# An antibody Fv against a DUF6894 protein

The target is a DUF6894 domain-containing protein from Rhizobium radiobacter, and the sequence here may cover just one domain of it. The binding site spans several strands and the loops beside them, with charged, nonpolar and exposed backbone groups close together.

Target sequence: MPRYFFHVRDAEGLSVDTEGAMLSDDERACIEAVQAAREMLAEKILKNEVVDGAEFEVVRGDGVLVAKIPLKSVVRFE

Starting Fv: VH: EVQLVESGGGLVQPGGSLRLSCAASGLSLSDNSLSWVRQAPGKGLEWVSVFWGDGTTYNADSVKGRFTISRDNSKNTLYLQMNSLRAEDTAVYYCARFNYYKGMDVWGQGTTVTVSS VL: DIQMTQSPSSLSASVGDRVTITCRASQSINNDVNWYQQKPGKAPKLLIYATKLLESGVPSRFSGSGSGTDFTLTISSLQPEDFAIYYCQEYDYNTNQITFGPGTKVDIK

Co-folded model of the target and the binder:
């Protein structure tokens, strides 16, 4: 199983995930990142904090950038 | 512990071909991404090509169509096939491990390519 | 395509001086910049990654900062072993192009 790292980038820079998680593939890693982004966004909403360009950057153990997931992108408005 | 060793450099005439090798130890090429970077005499560093761990490759515009990066995982070796060589390709060619997040954290010592009549 | 420039192209400084090297991108970048040191006859060595994070084994007198178009490498107290050429580097994940700056030569007097 590859290891995936879930870094958080915001206006102050990059918050590094040093542990990562072992996941079966890139698709699973993206699903986990979307869930993490939803949780972080929900917490910011509850605290009345600004959601200002923050994003998860999913990096596989071989150094490949798998995805950038902006917190704003994980919400649906209809 | 982690080493990258380049080889295959030499003297070649314009229009000629040469294949460079980068032998890795202490890391698996199937689990890493590697790049070629060159440095002309007295000049700065110039990125040439990258082989990502997932098998995708990208070339700098200056070498697109002429250079091909490839990997043999069974030999733990990265290659750079250089065709249609020009005088401006004269440089020391480095192999480096590339990571989106950390850049090039491991470098070889380079192999010299000279393109001259 | 993003172009990188560096300023100054060369400098001379005394041991103990504070040295600042600037890297400038032709367009605002939202990605990080990495810094490398290269001594004569040697391969480059990573110093700083993610704009401000120190690579393992690199002395704490080195630091990085910046965002957008302007990035800096600072040596707080220059040492004799810091004679080298310093390169910045960016990666454009949209085009998968990697670009180095032209380098800054630091001479110790």
């Amino acid at each position: 199983m590859p290891r995936y790292f879930f870094h958080v980038r915001d206006a102050e820079g990059l918050s590094v995930d040093t542990e990562g998680a072992m996941l079966s593939d890139d698709e699973r890693a993206c699903i986990e990142a979307v869930q993490a982004a939803r949780e972080m966004l929900a917490e910011k909403i509850l605290k009345n904090e600004v959601v200002d360009g923050a994003e998860f950057e999913v990096v596989r153990g071989d150094g490949v950038l798998v995805a950038k997931i902006p917190l704003k992108s994980v919400v649906r408005f209809e | 512990e982690v080493q990258l060793v380049e080889s295959g450099g030499g003297l070649v005439q314009p229009g000629g071909s040469l294949r460079l090798s980068c032998a890795a130890s202490g890391l698996s090429l199937s689990d890493n991404s590697l790049s070629w970077v060159r440095q002309a005499p007295g000049k700065g560093l110039e990125w040439v090509s990258v082989f990502w761990g997932d098998g995708t490759t990208y070339n700098a515009d200056s070498v697109k169509g002429r250079f091909t990066i490839s990997r043999d995982n069974s030999k733990n070796t990265l290659y750079l096939q250089m065709n249609s060589l020009r005088a401006e390709d004269t440089a020391v060619y480095y192999c480096a491990r590339f990571n989106y997040y950390k850049g090039m954290d491991v470098w070889g010592q380079g192999t010299t390519v000279t393109v001259s009549s | 395509d993003i172009q990188m420039t560096q300023s100054p192209s060369s400098l001379s400084a005394s041991v103990g001086d504070r040295v600042t090297i600037t890297c400038r991108a032709s367009q605002s970048i939202n990605n990080d910049v990495n810094w490398y040191q290269q001594k004569p006859g040697k391969a480059p060595k990573l110093l700083i990654y993610a704009t401000k994070l120190l690579e393992s084994g690199v002395p704490s007198r080195f630091s990085g900062s910046g965002s957008g178009t302007d990035f800096t490498l600072t040596i707080s107290s220059l040492q004799p072993e810091d004679f080298a050429i310093y390169y910045c580097q960016e990666y454009d994940y949209n085009t998968n192009q990697i670009t180095f700056g032209p380098g800054t030569k630091v001479d110790i007097k």

Antibody residues are marked HC (heavy chain) or LC (light chain) and numbered sequentially along each chain, and unmarked residues are the target's. All structures and binding changes here come from computation, not experiment. Each candidate is built on the current lead, initially the starting Fv, and compared with it.

## The L14 loop and central strands

Candidate 1. LC L53, in CDR-L2, only grazes V16. What does LC L53F do?

Prediction: Binding is expected to be about the same, so the lead stays. The ring rests on L14, while HC G53 gains a backbone hydrogen bond to D62 and HC D54 sits near that like-charged residue. These gains and costs may cancel.

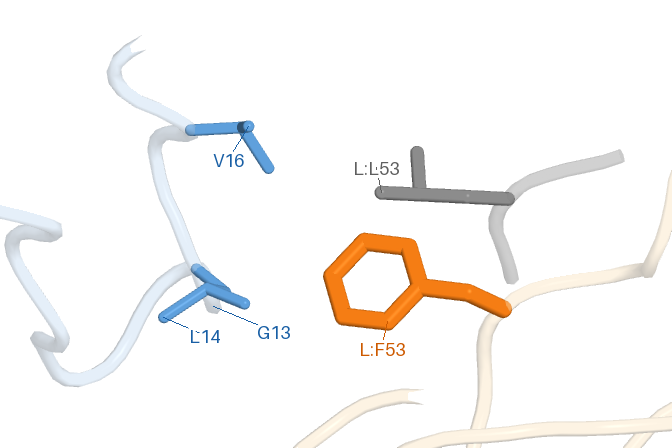
LC L53F near G13, L14 and V16, with the old side chain gray, the new one orange and target residues blue. Each close-up shows one of several predicted models, with close polar atoms joined by dashes; a bond that most other predictions lack is treated as absent in the text.

Candidate 2. HC Y100, in CDR-H3, lies against E57, V59 and L65, hydrogen-bonds to E57 and pairs its backbone with G63. How does HC Y100E fare?

Prediction: It is expected to be a weaker binder, and no reliable pose emerges. Glutamate probably forfeits the ring's broad packing, besides bringing negative charge toward E57.

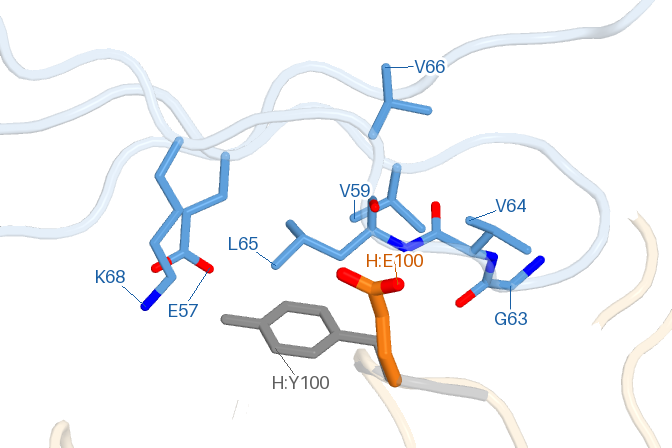
HC Y100E, overlaid on the lead's pose, near E57, V59, G63 and L65.

## The D62 and E12 loops and their neighbors

Candidate 3. HC S33, in CDR-H1, hydrogen-bonds to the D62 backbone through both its side chain and its main chain. What follows from HC S33A?

Prediction: Weaker binding is expected, with the placement left uncertain. Alanine lacks only the hydroxyl, which suggests that this small polar group helps hold the target loop.

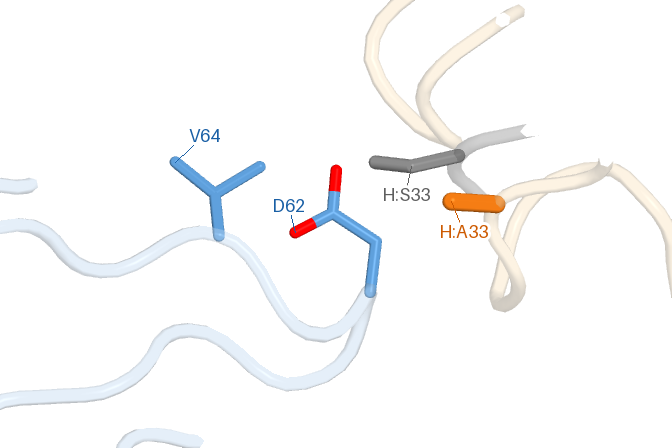
HC S33A beside D62 and V64.

Candidate 4. HC Y100 contacts E57, V59, G63 and L65. What about HC Y100N?

Prediction: This too is expected to be a weaker binder, without a dependable pose. Asparagine is neutral and can hydrogen-bond, so losing the large ring is the likelier problem shared with glutamate.

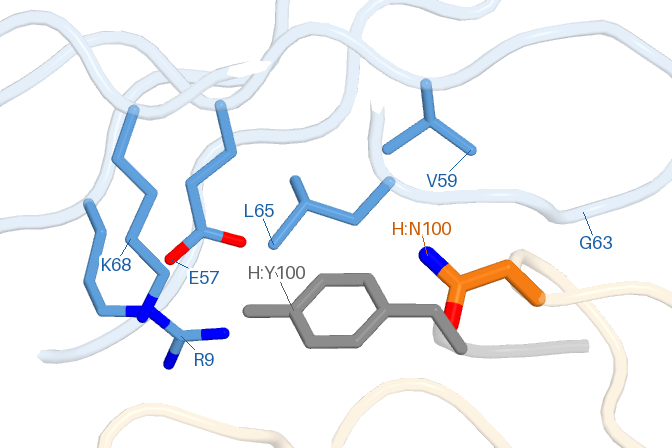
HC Y100N among R9, E57, V59 and L65.

Candidate 5. HC D54, in CDR-H2, forms a salt bridge with R60. What is the effect of HC D54G?

Prediction: The candidate is expected to bind more weakly, and its pose is unresolved. Glycine leaves R60 without its partner and may also loosen the antibody loop.

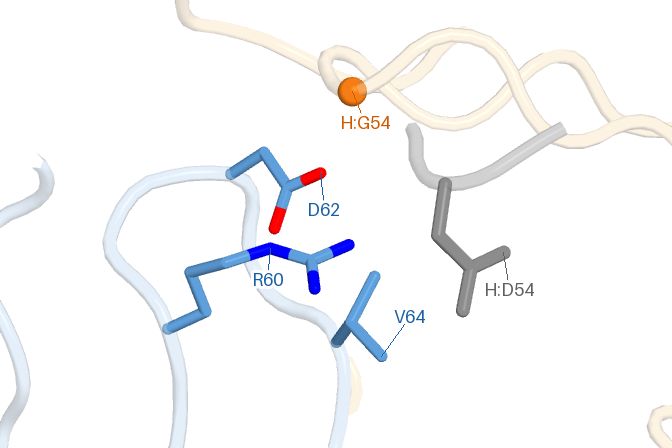
HC D54G near R60, D62 and V64.

Candidate 6. In CDR-L2, LC K52 hydrogen-bonds to the E12 backbone and LC L53 brushes V16. How does LC K52L + LC L53F compare?

Prediction: A weaker binder is expected, with no trustworthy pose. LC L53F alone made little difference, so suspicion falls on LC K52L, whose leucine has no amine to donate a hydrogen bond.

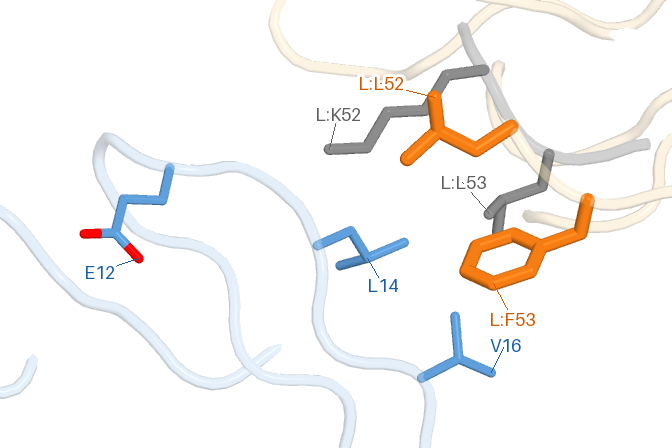
LC K52L + LC L53F near E12, L14 and V16.

Candidate 7. HC N99, in CDR-H3, sits against G63. What happens with HC N99L?

Prediction: Binding is expected to weaken, and the complex cannot be placed with confidence. Glycine exposes mostly backbone, which may suit a flat, polar amide better than branched, nonpolar leucine.

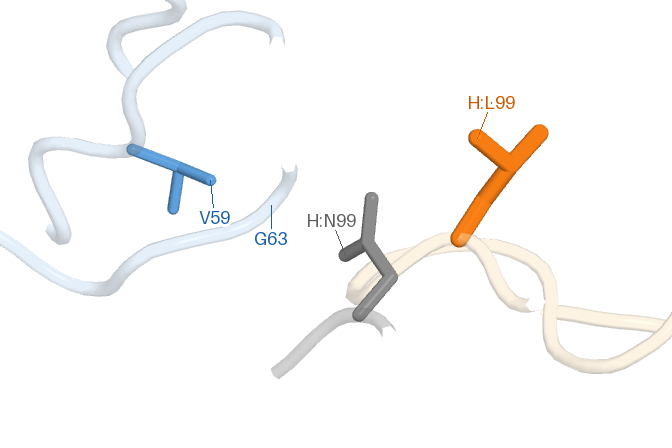
HC N99L beside V59 and G63.

Candidate 8. HC N32 in CDR-H1 and HC F98 in CDR-H3 each make only glancing contact with D62. Where does HC N32Y + HC F98Y lead?

Prediction: The pair is expected to give a weaker binder, with an uncertain pose. Added bulk could disturb the antibody loops, but such light contacts explain little, and neither replacement can be singled out.

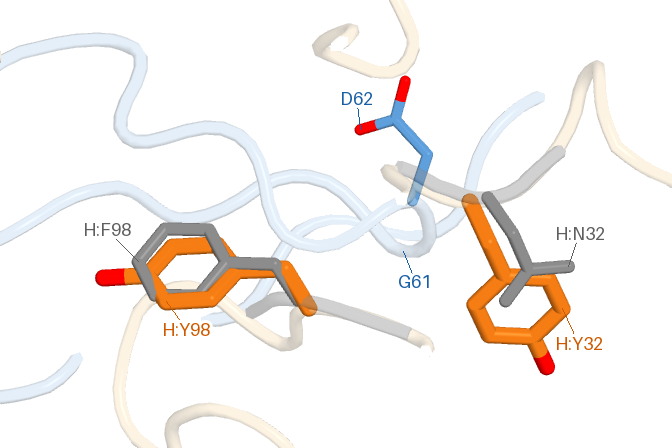
HC N32Y + HC F98Y, overlaid on the lead's pose, near G61 and D62.

Candidate 9. In CDR-H1, HC D31 skims G61 and D62, while HC S33 bonds to the D62 backbone. What does HC D31R + HC S33R do?

Prediction: Expect a weaker binder, again lacking a reliable pose. Positive charge might seem to suit D62, but arginine is probably a poor substitute for serine's short-range backbone bond. The two replacements' effects cannot be separated.

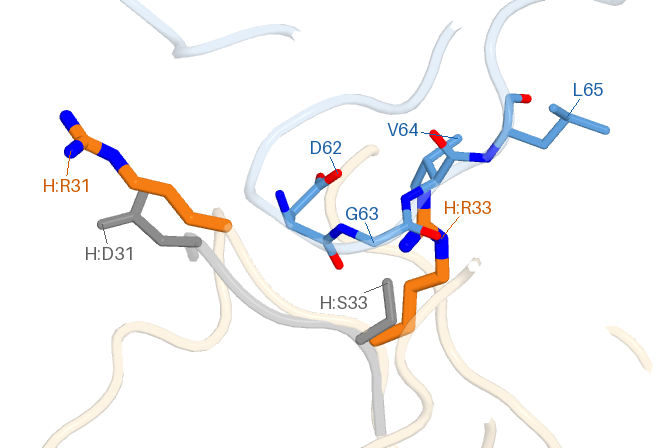
HC D31R + HC S33R, overlaid on the lead's pose, near D62, G63 and V64.

Candidate 10. HC G53, in CDR-H2, lightly touches R60, D62 and V64. What comes of HC G53A?

Prediction: It is expected to bind more weakly, and no convincing pose is found. Even a methyl group may crowd the target loop or restrict a backbone shape that glycine allows.

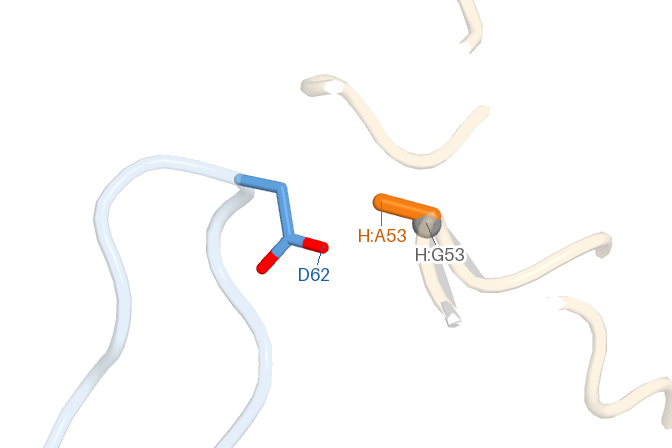
HC G53A, overlaid on the lead's pose, beside D62.

## Across the site from H7 to K68

Candidate 11. HC Y101, in CDR-H3, covers H7, L14 and V16, and LC Y93, in CDR-L3, leans on L65 and K68. How does HC Y101V + LC Y93F fare?

Prediction: It is expected to be a much stronger binder and becomes the current lead. HC V101 keeps H7 and L14, LC F93 keeps L65, and LC N30 gains a backbone hydrogen bond with K68. Smaller, less polar side chains may let the Fv settle better, though this pair alone cannot show which replacement matters.

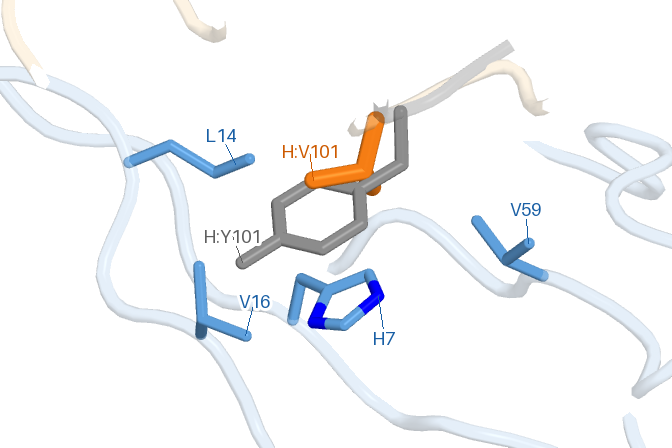
The HC Y101V replacement near H7, L14, V16 and V59.

Candidate 12. In the current lead, HC G53 makes a backbone hydrogen bond to D62. What about HC G53N?

Prediction: Much weaker binding is expected. The asparagine hydrogen-bonds to and presses against D62, and new contacts link HC Y100 to K68, LC N31 to R9 and LC A50 to L14. However, HC D54 loses its packing and salt bridge with R60 and its backbone bond to D62. As with alanine, a side chain here seems to upset the close fit.

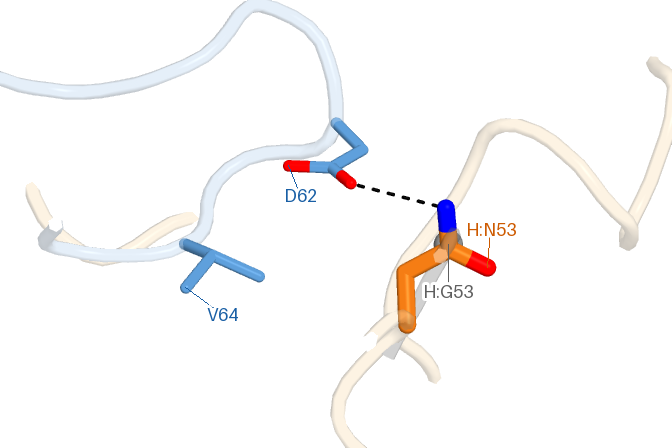
HC G53N beside D62 and V64.

Candidate 13. LC N31, in CDR-L1, initially hydrogen-bonded to K68 but now only brushes it and R9. What does LC N31G do?

Prediction: This is expected to be a stronger binder, and it takes over as lead. Glycine touches the same residues just as lightly, so the contacts do not explain the gain. Greater backbone freedom is one possibility.

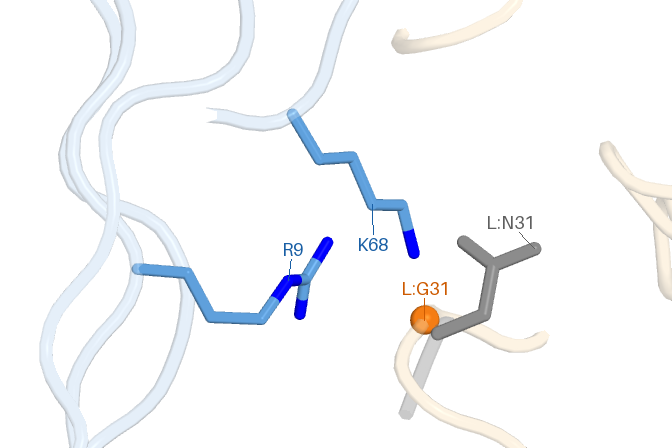
LC N31G near R9 and K68.

Candidate 14. LC L53 still just grazes V16. How does LC L53F fare in this background?

Prediction: A stronger binder is expected, and the replacement is carried forward. The ring now settles on V16 instead of L14. It may take over nonpolar surface vacated when HC Y101 became valine, which would explain why it made little difference earlier.

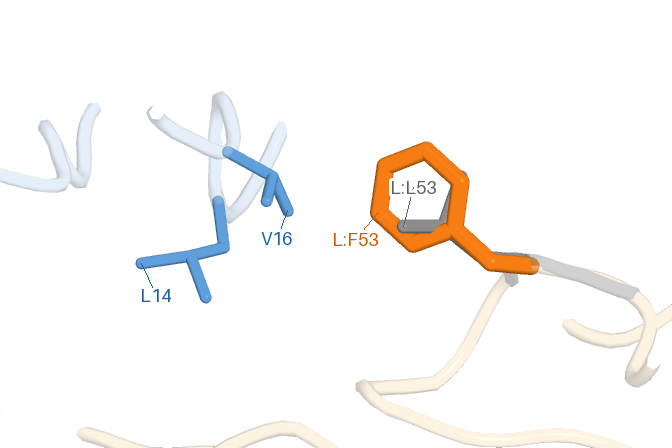
LC L53F beside L14 and V16.

## The charged residues and the R60 to K68 stretch

Candidate 15. HC D54 packs and forms a salt bridge with R60 and makes a backbone bond to D62. LC D32, in CDR-L1, forms a salt bridge with R9. What follows from HC D54E + LC D32T?

Prediction: The candidate is expected to be a far weaker binder, with no credible pose. Glutamate keeps the charge but may reach too far, while threonine removes the charge facing R9. Either or both could be responsible.

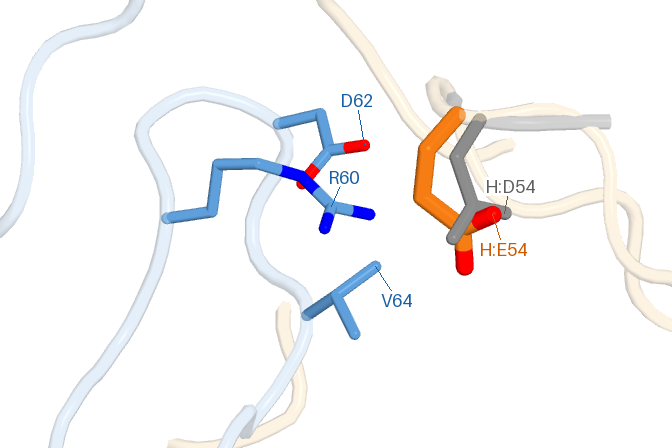
The HC D54E replacement, overlaid on the lead's pose, near R60, D62 and V64.

Candidate 16. HC G53 retains its backbone bond to D62. What is the effect of HC G53E?

Prediction: Binding is expected to be much weaker, and the pose is indeterminate. Repulsion from D62 may contribute, but neutral alanine and asparagine also fared poorly, pointing to a need for glycine's size or flexibility.

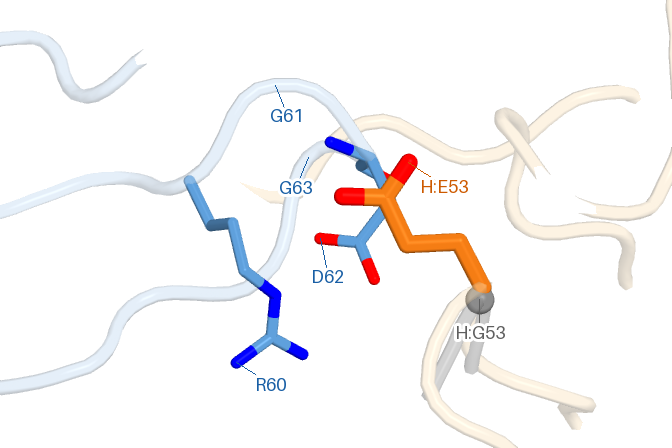
HC G53E, overlaid on the lead's pose, near R60, G61, D62 and G63.

Candidate 17. LC F93 now rests on L65 and K68. What happens with the reversion LC F93Y?

Prediction: Neither stronger nor weaker binding is expected, and the lead keeps phenylalanine. Tyrosine preserves the packing and adds a hydrogen bond to the V66 backbone, perhaps only trading one with water. This hints that HC Y101V drove the gain in candidate 11, although the background has since changed.

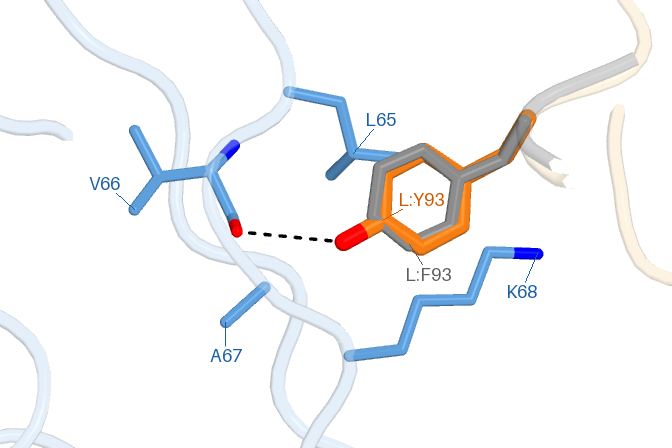
LC F93Y near L65, V66, A67 and K68.

Candidate 18. HC S33 still grips the D62 backbone with its hydroxyl and main chain. How does HC S33N compare?

Prediction: It is expected to be a much weaker binder. Asparagine still bonds to the D62 backbone, but the main-chain pairing disappears, as do the backbone bonds from HC G53 and HC D54 to D62. The larger side chain probably pushes the loops apart, so this position appears to need both a hydrogen-bonding group and small size.

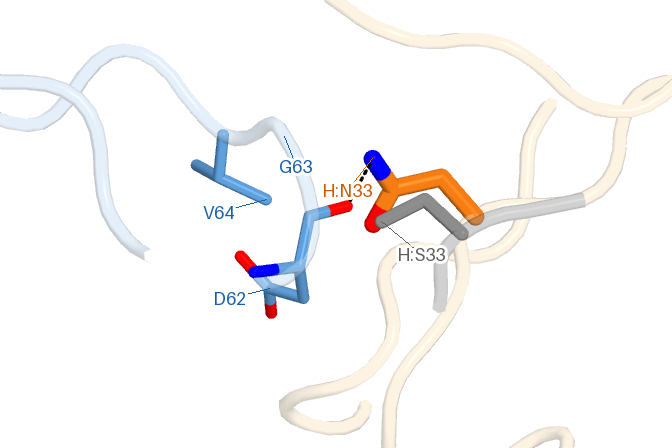
HC S33N near D62, G63 and V64.

## What this target wants

The best design is candidate 14, carrying HC Y101V + LC N31G + LC L53F + LC Y93F. It is expected to be a much stronger binder than the starting Fv, and its interface is modelled with confidence.

Final Fv: VH: EVQLVESGGGLVQPGGSLRLSCAASGLSLSDNSLSWVRQAPGKGLEWVSVFWGDGTTYNADSVKGRFTISRDNSKNTLYLQMNSLRAEDTAVYYCARFNYVKGMDVWGQGTTVTVSS VL: DIQMTQSPSSLSASVGDRVTITCRASQSINGDVNWYQQKPGKAPKLLIYATKFLESGVPSRFSGSGSGTDFTLTISSLQPEDFAIYYCQEYDFNTNQITFGPGTKVDIK

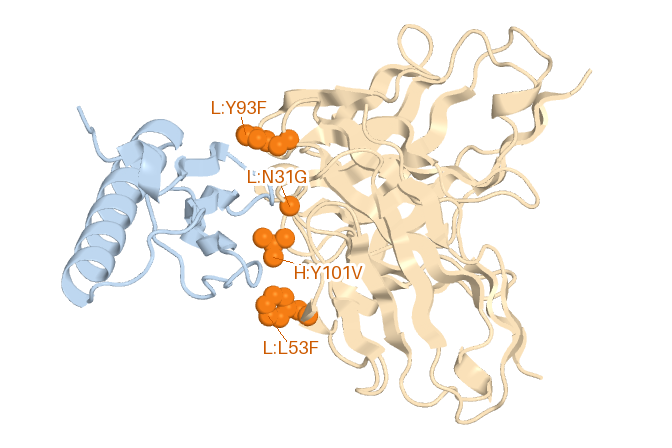
The final complex, with the target pale blue, the binder pale orange and side chains that differ from the start as orange spheres.

The predictions favor a close, precise fit around the D62 loop: a small hydroxyl at HC S33, no side chain at HC G53, a short acid at HC D54 facing R60, and an amide at HC N99 against G63. On the strands they favor a large aromatic, HC Y100, which covers E57, V59 and L65 and hydrogen-bonds to R9 and E57.

At the H7, L14 and V16 patch, they favor compact HC V101 together with aromatic LC F53. Either phenylalanine or tyrosine serves at LC 93, and glycine is preferred at LC 31. The hydrogen bond from LC K52 to E12 and the salt bridge from LC D32 to R9 look worth keeping, though both were changed only in pairs.

The predictions disfavor added bulk around D62, loss of the HC Y100 ring, and new side-chain bonds that come at the cost of the backbone network.